# A two-helix minibinder against thioredoxin

A methionine sits in a surface loop of thioredoxin, offering a long, flexible, nonpolar side chain for a binder to grip. This small redox protein is the target here, and the binder is a 66-residue miniprotein that presents two helices to that loop and its surroundings. Every structure and outcome below is computed, so each statement about binding is a prediction from a modelled interface and not a measurement.

Target sequence: MKIEVLGTGCPKCKKTYKNAKKAIKELEVDGEVTKVYETAEIAKRGVMSTPALSINGEIKISGEVPGVEEIKDLIEGIN

Starting binder: SNEERAAIKRKIARNLRRIKTLITMIVTIIEAAGGSPSTTTTIILEKLLDELEALQKENMELQDQL

The methionine is target M48, in a stretch of loop running from G46 to P51. Beside it lies a helical patch made of T39, A40, I42, A43 and K44, and the site extends to T8, C10 and K12.

In the starting design, binder helix 1 gathers L16, I19, K20 and I23 around target M48. I23 also reaches target A43 and G46, and I30 rests against target K44. On binder helix 2, L49 covers target T39 and A40, L52 meets T39, and E53 meets T8. Farther along, binder Q56 touches M48 and hydrogen-bonds to the backbone of V47 and M48, M60 lies against C10 and K12, and D64 forms a salt bridge with K12.

All mutations are in the binder. Each mutant is made from, and compared with, the baseline, meaning the best design so far.

## The target's helical patch and methionine loop

L49V is predicted to bind much worse than the starting design. The binder's leucine spans target T39 and A40, whereas valine, one carbon shorter, keeps only T39. An alanine has little to extend toward a partner, so the binder probably has to supply the reach. Valine also branches next to the backbone, which makes it less comfortable in a helix. L49 stays.

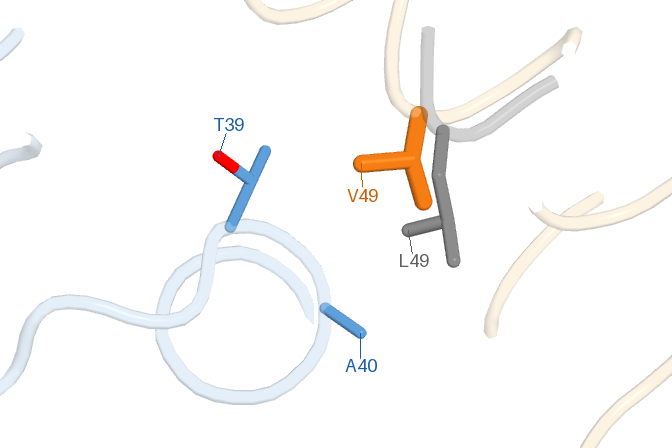
L49V beside target T39 and A40, with the old side chain in gray, the new one in orange and the target's residues in blue. Each close-up shows one of several predicted models, with close polar atoms joined by dashes; the text counts only contacts that most of the models share.

K20L is predicted to diminish binding sharply. Binder K20 lies against target M48, a contact that lysine can make with the hydrocarbon stem below its charged tip. Leucine might look like a natural partner for methionine, yet this mutant cannot be placed on the target with confidence. One possible reading is that the position needs a slender, flexible chain whose end is at ease in water. The baseline keeps its lysine.

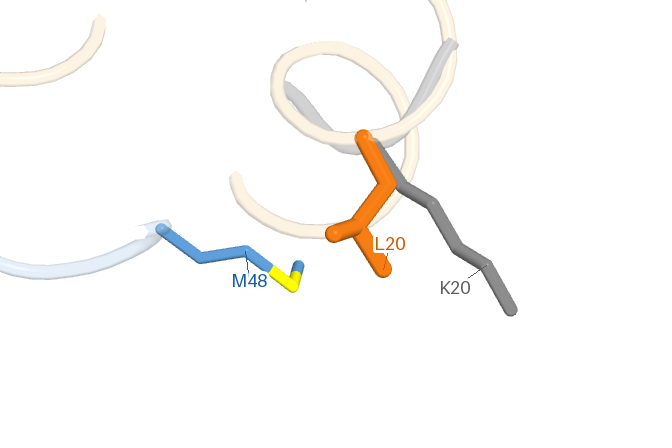
K20L near target M48, with the mutant laid onto the earlier design's pose.

With L52N, predicted binding falls steeply. Leucine on binder helix 2 offers a nonpolar surface to target T39, whose methyl group can accept one. Asparagine is of similar size but ends in a polar amide and favors helices less. No reliable bound arrangement emerges, so lost nonpolar contact is only a plausible explanation, and the mutation is dropped.

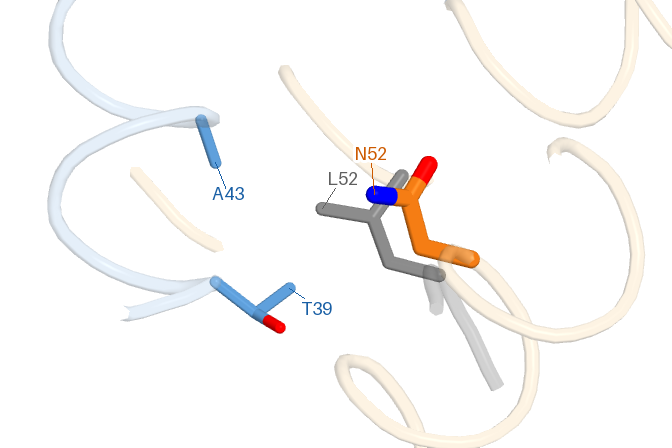
L52N shown with target T39 and A43.

I26G is also predicted to bind far worse. Binder I26 only grazes target A43, and so slight a contact does not explain the result. Glycine removes the whole side chain and loosens the backbone, which may destabilize helix 1 or its fit against helix 2. The mutant's position on the target is uncertain, and I26 is retained. A residue can evidently matter to the prediction while hardly meeting the target.

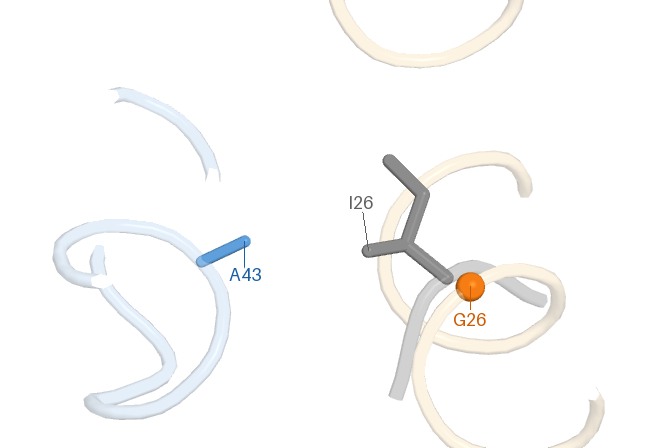
I26G near target A43, with the mutant laid onto the earlier design's pose.

## Along binder helix 2

E53Q leaves predicted binding about where it was. Binder E53 rests against target T8, and glutamine does the same. The two side chains have nearly the same shape and differ mainly in charge, so the negative charge appears to contribute little beside this neutral threonine. With no gain from the exchange, the baseline keeps E53.

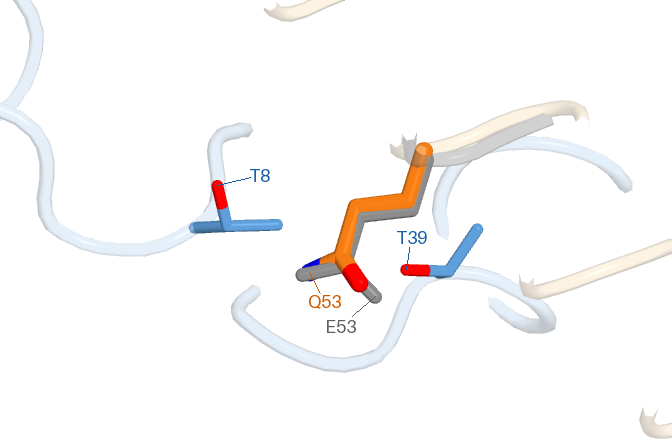
E53Q shown with target T8 and T39.

For L52K, the prediction is much worse binding. The leucine that meets target T39 gives way to a long, positively charged chain, and the modelled complex is too uncertain to assign new contacts. As with asparagine, a polar group may be unwelcome where a compact nonpolar one used to sit. Lysine's hydrocarbon stem does not appear to stand in for leucine, and L52 remains.

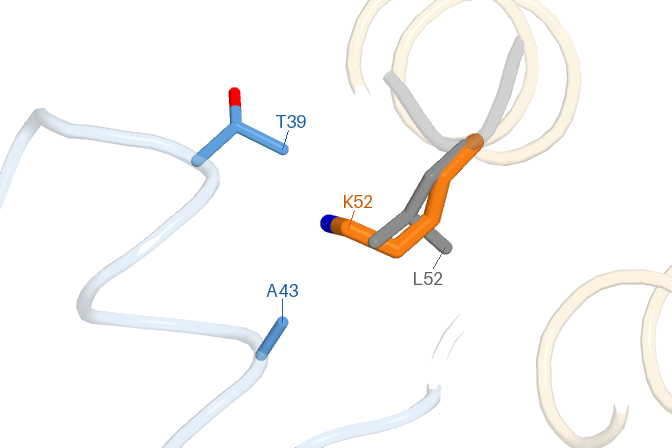
L52K near target T39 and A43, with the mutant laid onto the earlier design's pose.

M60L is predicted to bind worse. Binder M60 settles against target C10 and K12, while leucine makes only glancing contact with those residues and with T50 and P51. Both side chains are nonpolar, but methionine is longer and unbranched. Leucine probably lacks the reach or flexibility to sit closely against any part of this surface, so it is not adopted.

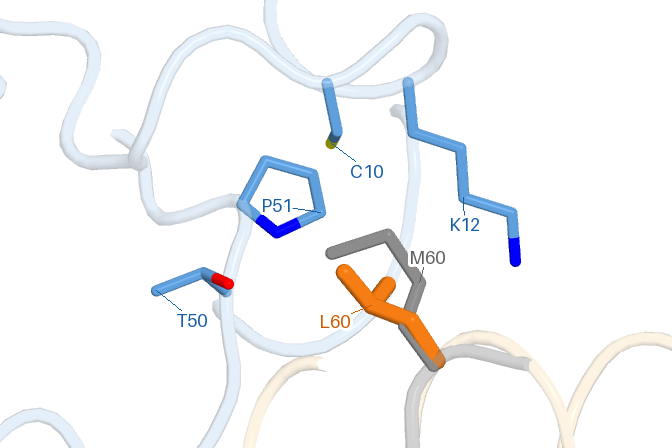
M60L shown with target C10, K12, T50 and P51.

L52I is predicted to diminish binding severely. Isoleucine has the same atoms as the leucine that touches target T39, with the branch moved closer to the backbone, and even this mutant has no dependable placement. Polarity therefore cannot be the whole explanation at binder position 52. Taken together, asparagine, lysine and isoleucine suggest a need for leucine's particular shape, whether for meeting T39 or for holding the binder's helices together. The leucine is kept.

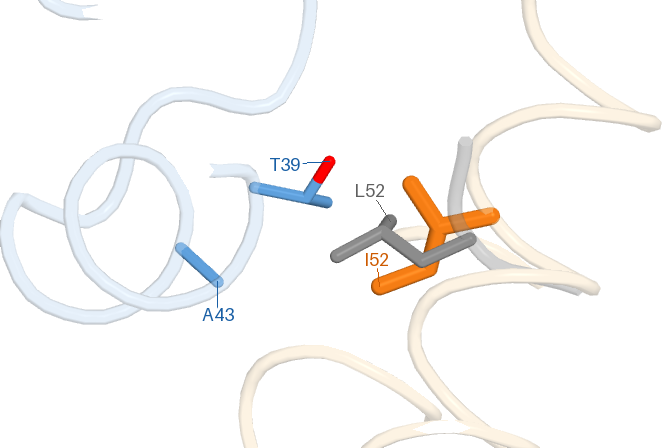
L52I shown with target T39 and A43.

Predicted binding is far worse for L49F as well. Phenylalanine puts a large, rigid ring where binder L49 covers target T39 and A40, and how the mutant would sit on the target is unclear. The ring may be too bulky for a close fit against the target's helix. Since the smaller valine also fares badly, the position seems to accept only a narrow range of shapes, and the baseline is unchanged.

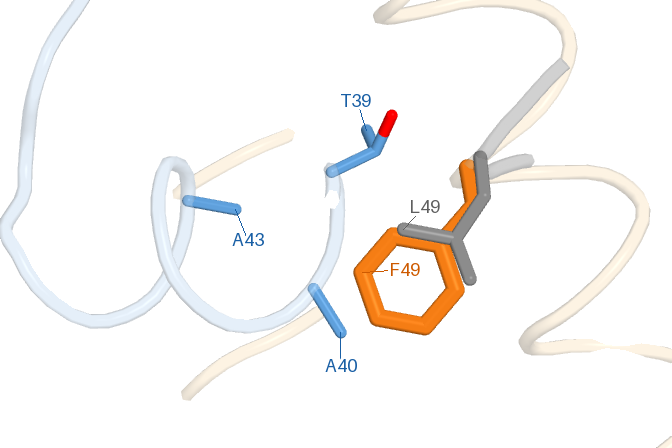
L49F shown with target T39, A40 and A43.

## Around target M48, K12 and T39

L16Q is predicted to bind much worse. Binder L16 is part of the cluster around target M48, and glutamine still touches that methionine, so a missing contact cannot be blamed. The likelier difference is in its chemistry. An amide gives up favorable interactions with water when it lies against methionine, which offers little hydrogen bonding in return. L16 stays in place.

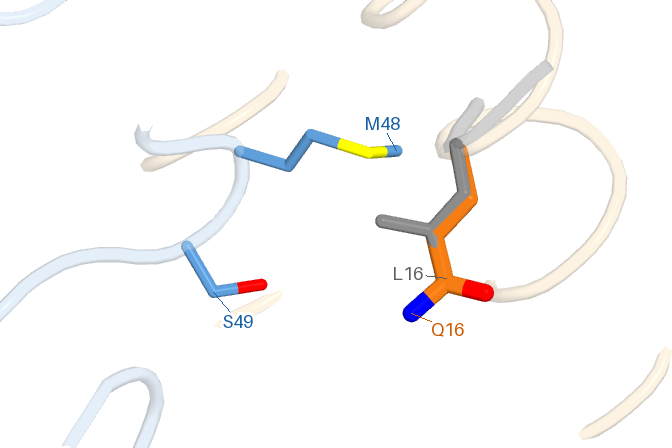
L16Q shown with target M48 and S49.

D64E is predicted to diminish binding. Binder D64 forms a salt bridge with target K12, and glutamate preserves that bridge while also lying against the lysine. These contacts do not account for the decline. The extra methylene might make the side chain more costly to hold still, or give the charges a less favorable geometry. The shorter aspartate is retained.

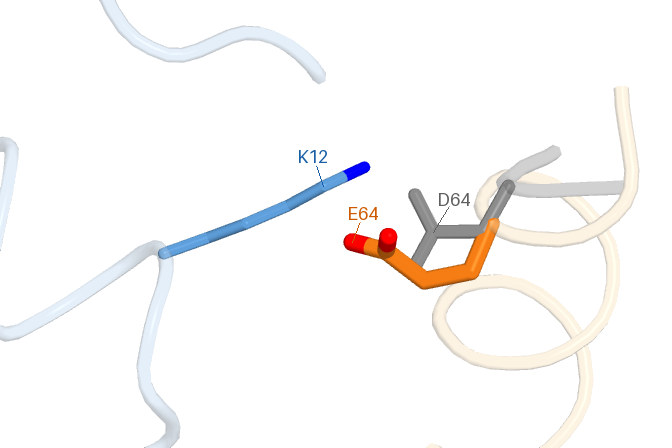
D64E shown with target K12.

With L49H, the design is predicted to bind far worse. Histidine replaces the leucine over target T39 and A40 with a flat, polar ring, and no trustworthy complex results. That agrees with valine and phenylalanine at the same binder position. A medium-sized, nonpolar side chain that branches away from the backbone seems to suit this patch best, so L49 is kept.

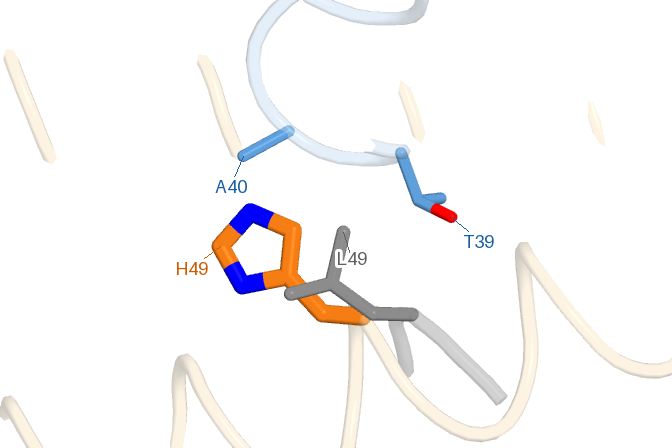
L49H shown with target T39 and A40.

M60E is predicted to boost binding. Where methionine lay against target C10 and K12, the binder's glutamate rests against target T50 and hydrogen-bonds to it, and also makes a backbone hydrogen bond with K12. Elsewhere, binder K57 comes into contact with target T8, while Q56 stops resting against M48 but keeps its hydrogen bonds to the loop.

Like methionine, and unlike leucine, glutamate has an extended stem, and it adds a tip that can accept a hydrogen bond from threonine's hydroxyl. That pairing may explain the gain, although the neighboring shifts could contribute too. No salt bridge between E60 and K12 appears in the model, despite their opposite charges. M60E becomes the baseline.

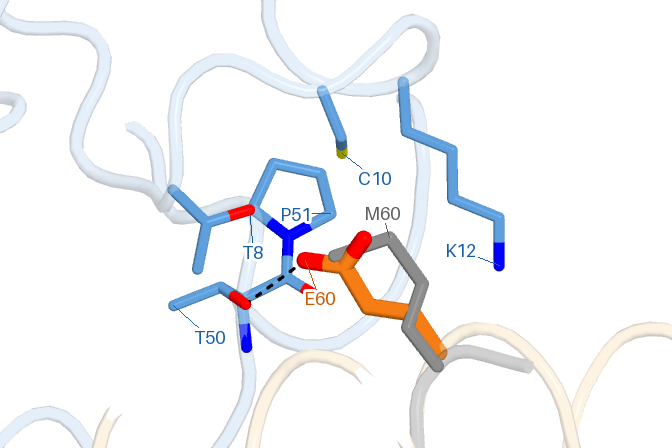
M60E shown with target T8, C10, K12, T50 and P51.

Tried on the baseline that carries M60E, L16Q is again predicted to bind much worse. Glutamine remains in contact with target M48, just as leucine does. The new hydrogen bonds on helix 2 do not make this change on helix 1 tolerable, which strengthens the inference that M48 prefers a nonpolar neighbor at binder position 16. The leucine is retained.

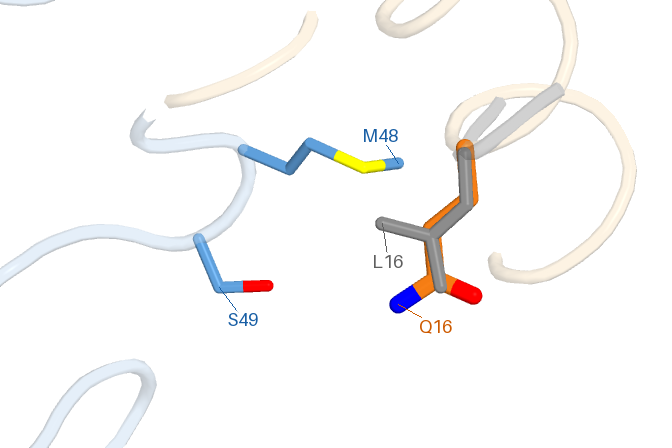
L16Q, made on the M60E baseline, shown with target M48 and S49.

## From target T8 and K44 to the loop backbone

E53M makes no appreciable difference to predicted binding. In the current baseline, binder E53 only brushes target T8 and T39, and methionine's contact is equally light. Glutamate, glutamine and methionine cover charged, polar and nonpolar chemistry, yet neither substitution moves the prediction much. Position 53 probably lies at the rim of the interface, and it remains a glutamate.

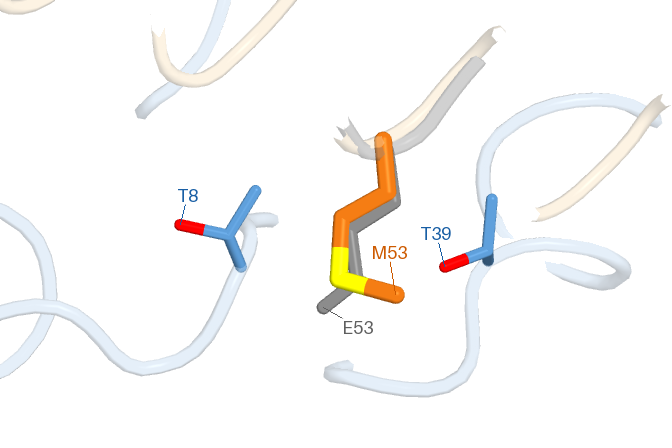
E53M shown with target T8 and T39.

L16K is predicted to bind worse, though the drop is less severe than with glutamine. The binder's lysine keeps the contact with target M48. Its longer hydrocarbon stem may replace part of leucine's nonpolar surface while letting the charged end reach water. Leucine still gives the best prediction of the three and stays in the baseline.

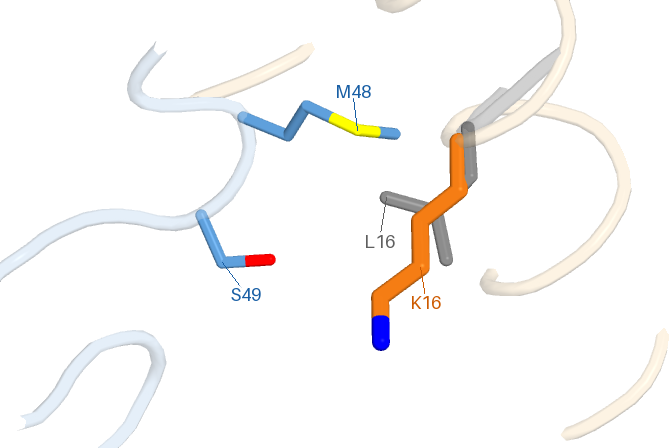
L16K shown with target M48 and S49.

For I30T, the model predicts diminished binding. Binder I30 rests against target K44, but threonine holds no lasting contact with the target. Although a lysine is charged at its tip, its stem is a useful surface for a nonpolar partner. The smaller, more polar threonine presumably fails to cover it, and I30 is kept.

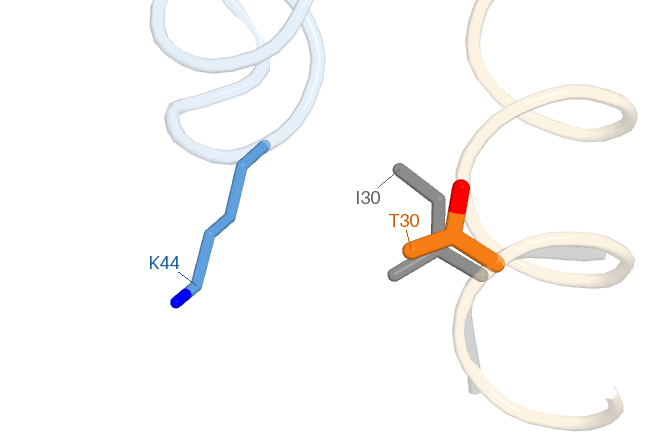
I30T shown with target K44.

Q56W is predicted to bind better. In the baseline, binder Q56 hydrogen-bonds to the backbone of target V47 and M48. Tryptophan preserves hydrogen bonding to that backbone and adds close contact with target T8, T39, I42 and T50.

Tryptophan's indole combines a hydrogen-bond donor with a broad, largely nonpolar face. The likely advantage is that it fills space glutamine leaves open, among an isoleucine and the methyl-bearing threonines, without giving up the polar link to the loop. Q56W joins M60E in the baseline.

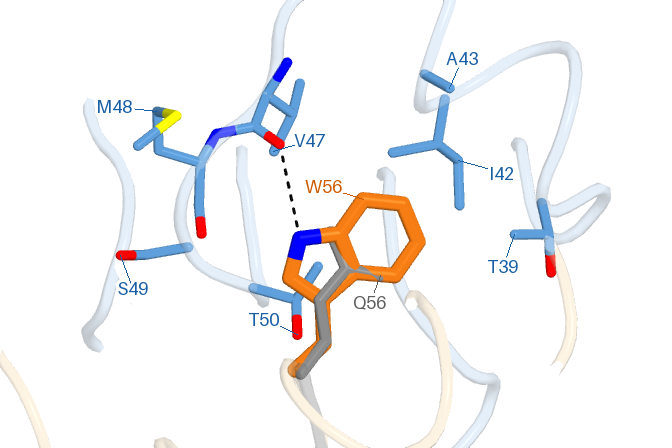
Q56W shown with target T39, I42, A43, V47, M48, S49 and T50.

I26V is predicted to bind about as well as this baseline. Both isoleucine and valine merely skim target A43. Losing one carbon is tolerated, whereas losing the whole side chain to glycine is not, which fits a role in supporting the binder's own structure. Valine brings no advantage, so I26 is retained.

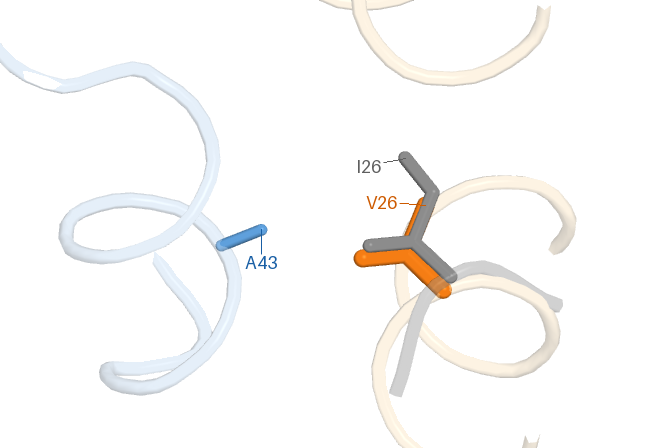
I26V shown with target A43.

## The whole interface

The best design carries Q56W+M60E. It is predicted to bind far better than the starting design, and its interface is modelled with confidence.

Final binder: SNEERAAIKRKIARNLRRIKTLITMIVTIIEAAGGSPSTTTTIILEKLLDELEALWKENEELQDQL

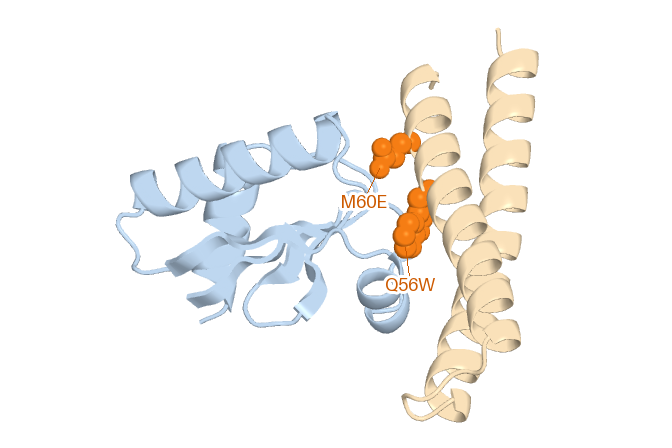
The whole final complex, with the target in pale blue, the binder in pale orange and the side chains that differ from the start as orange spheres.

The predictions favor a largely nonpolar cradle for target M48, made of binder L16, I19 and K20. Leucine is preferred to glutamine or lysine at 16, and lysine to leucine at 20. Nearby, binder I23 covers target A43 and G46, though neither it nor I19 has been varied. Against the target's helix, the predictions favor isoleucine at 30 for K44 and leucine at 49 for T39 and A40. Leucine is also favored at 52, even though it is not among the main contacts of the final model.

At binder position 56, they favor a large aromatic side chain that can also hydrogen-bond, with tryptophan linking the V47 and M48 backbone to the surface formed by T8, T39, I42 and T50. Toward the end of helix 2, they favor polar partners: glutamate at 60 for target T50 and K12, and aspartate at 64 for the salt bridge with K12. Position 53 tolerates varied chemistry, and position 26 accepts either isoleucine or valine.

The changes to avoid, on these predictions, are reshaping the leucines at 49 and 52, placing polar side chains at 16 or 30, putting leucine at 20 or 60, lengthening the acid at 64, and stripping position 26 down to glycine.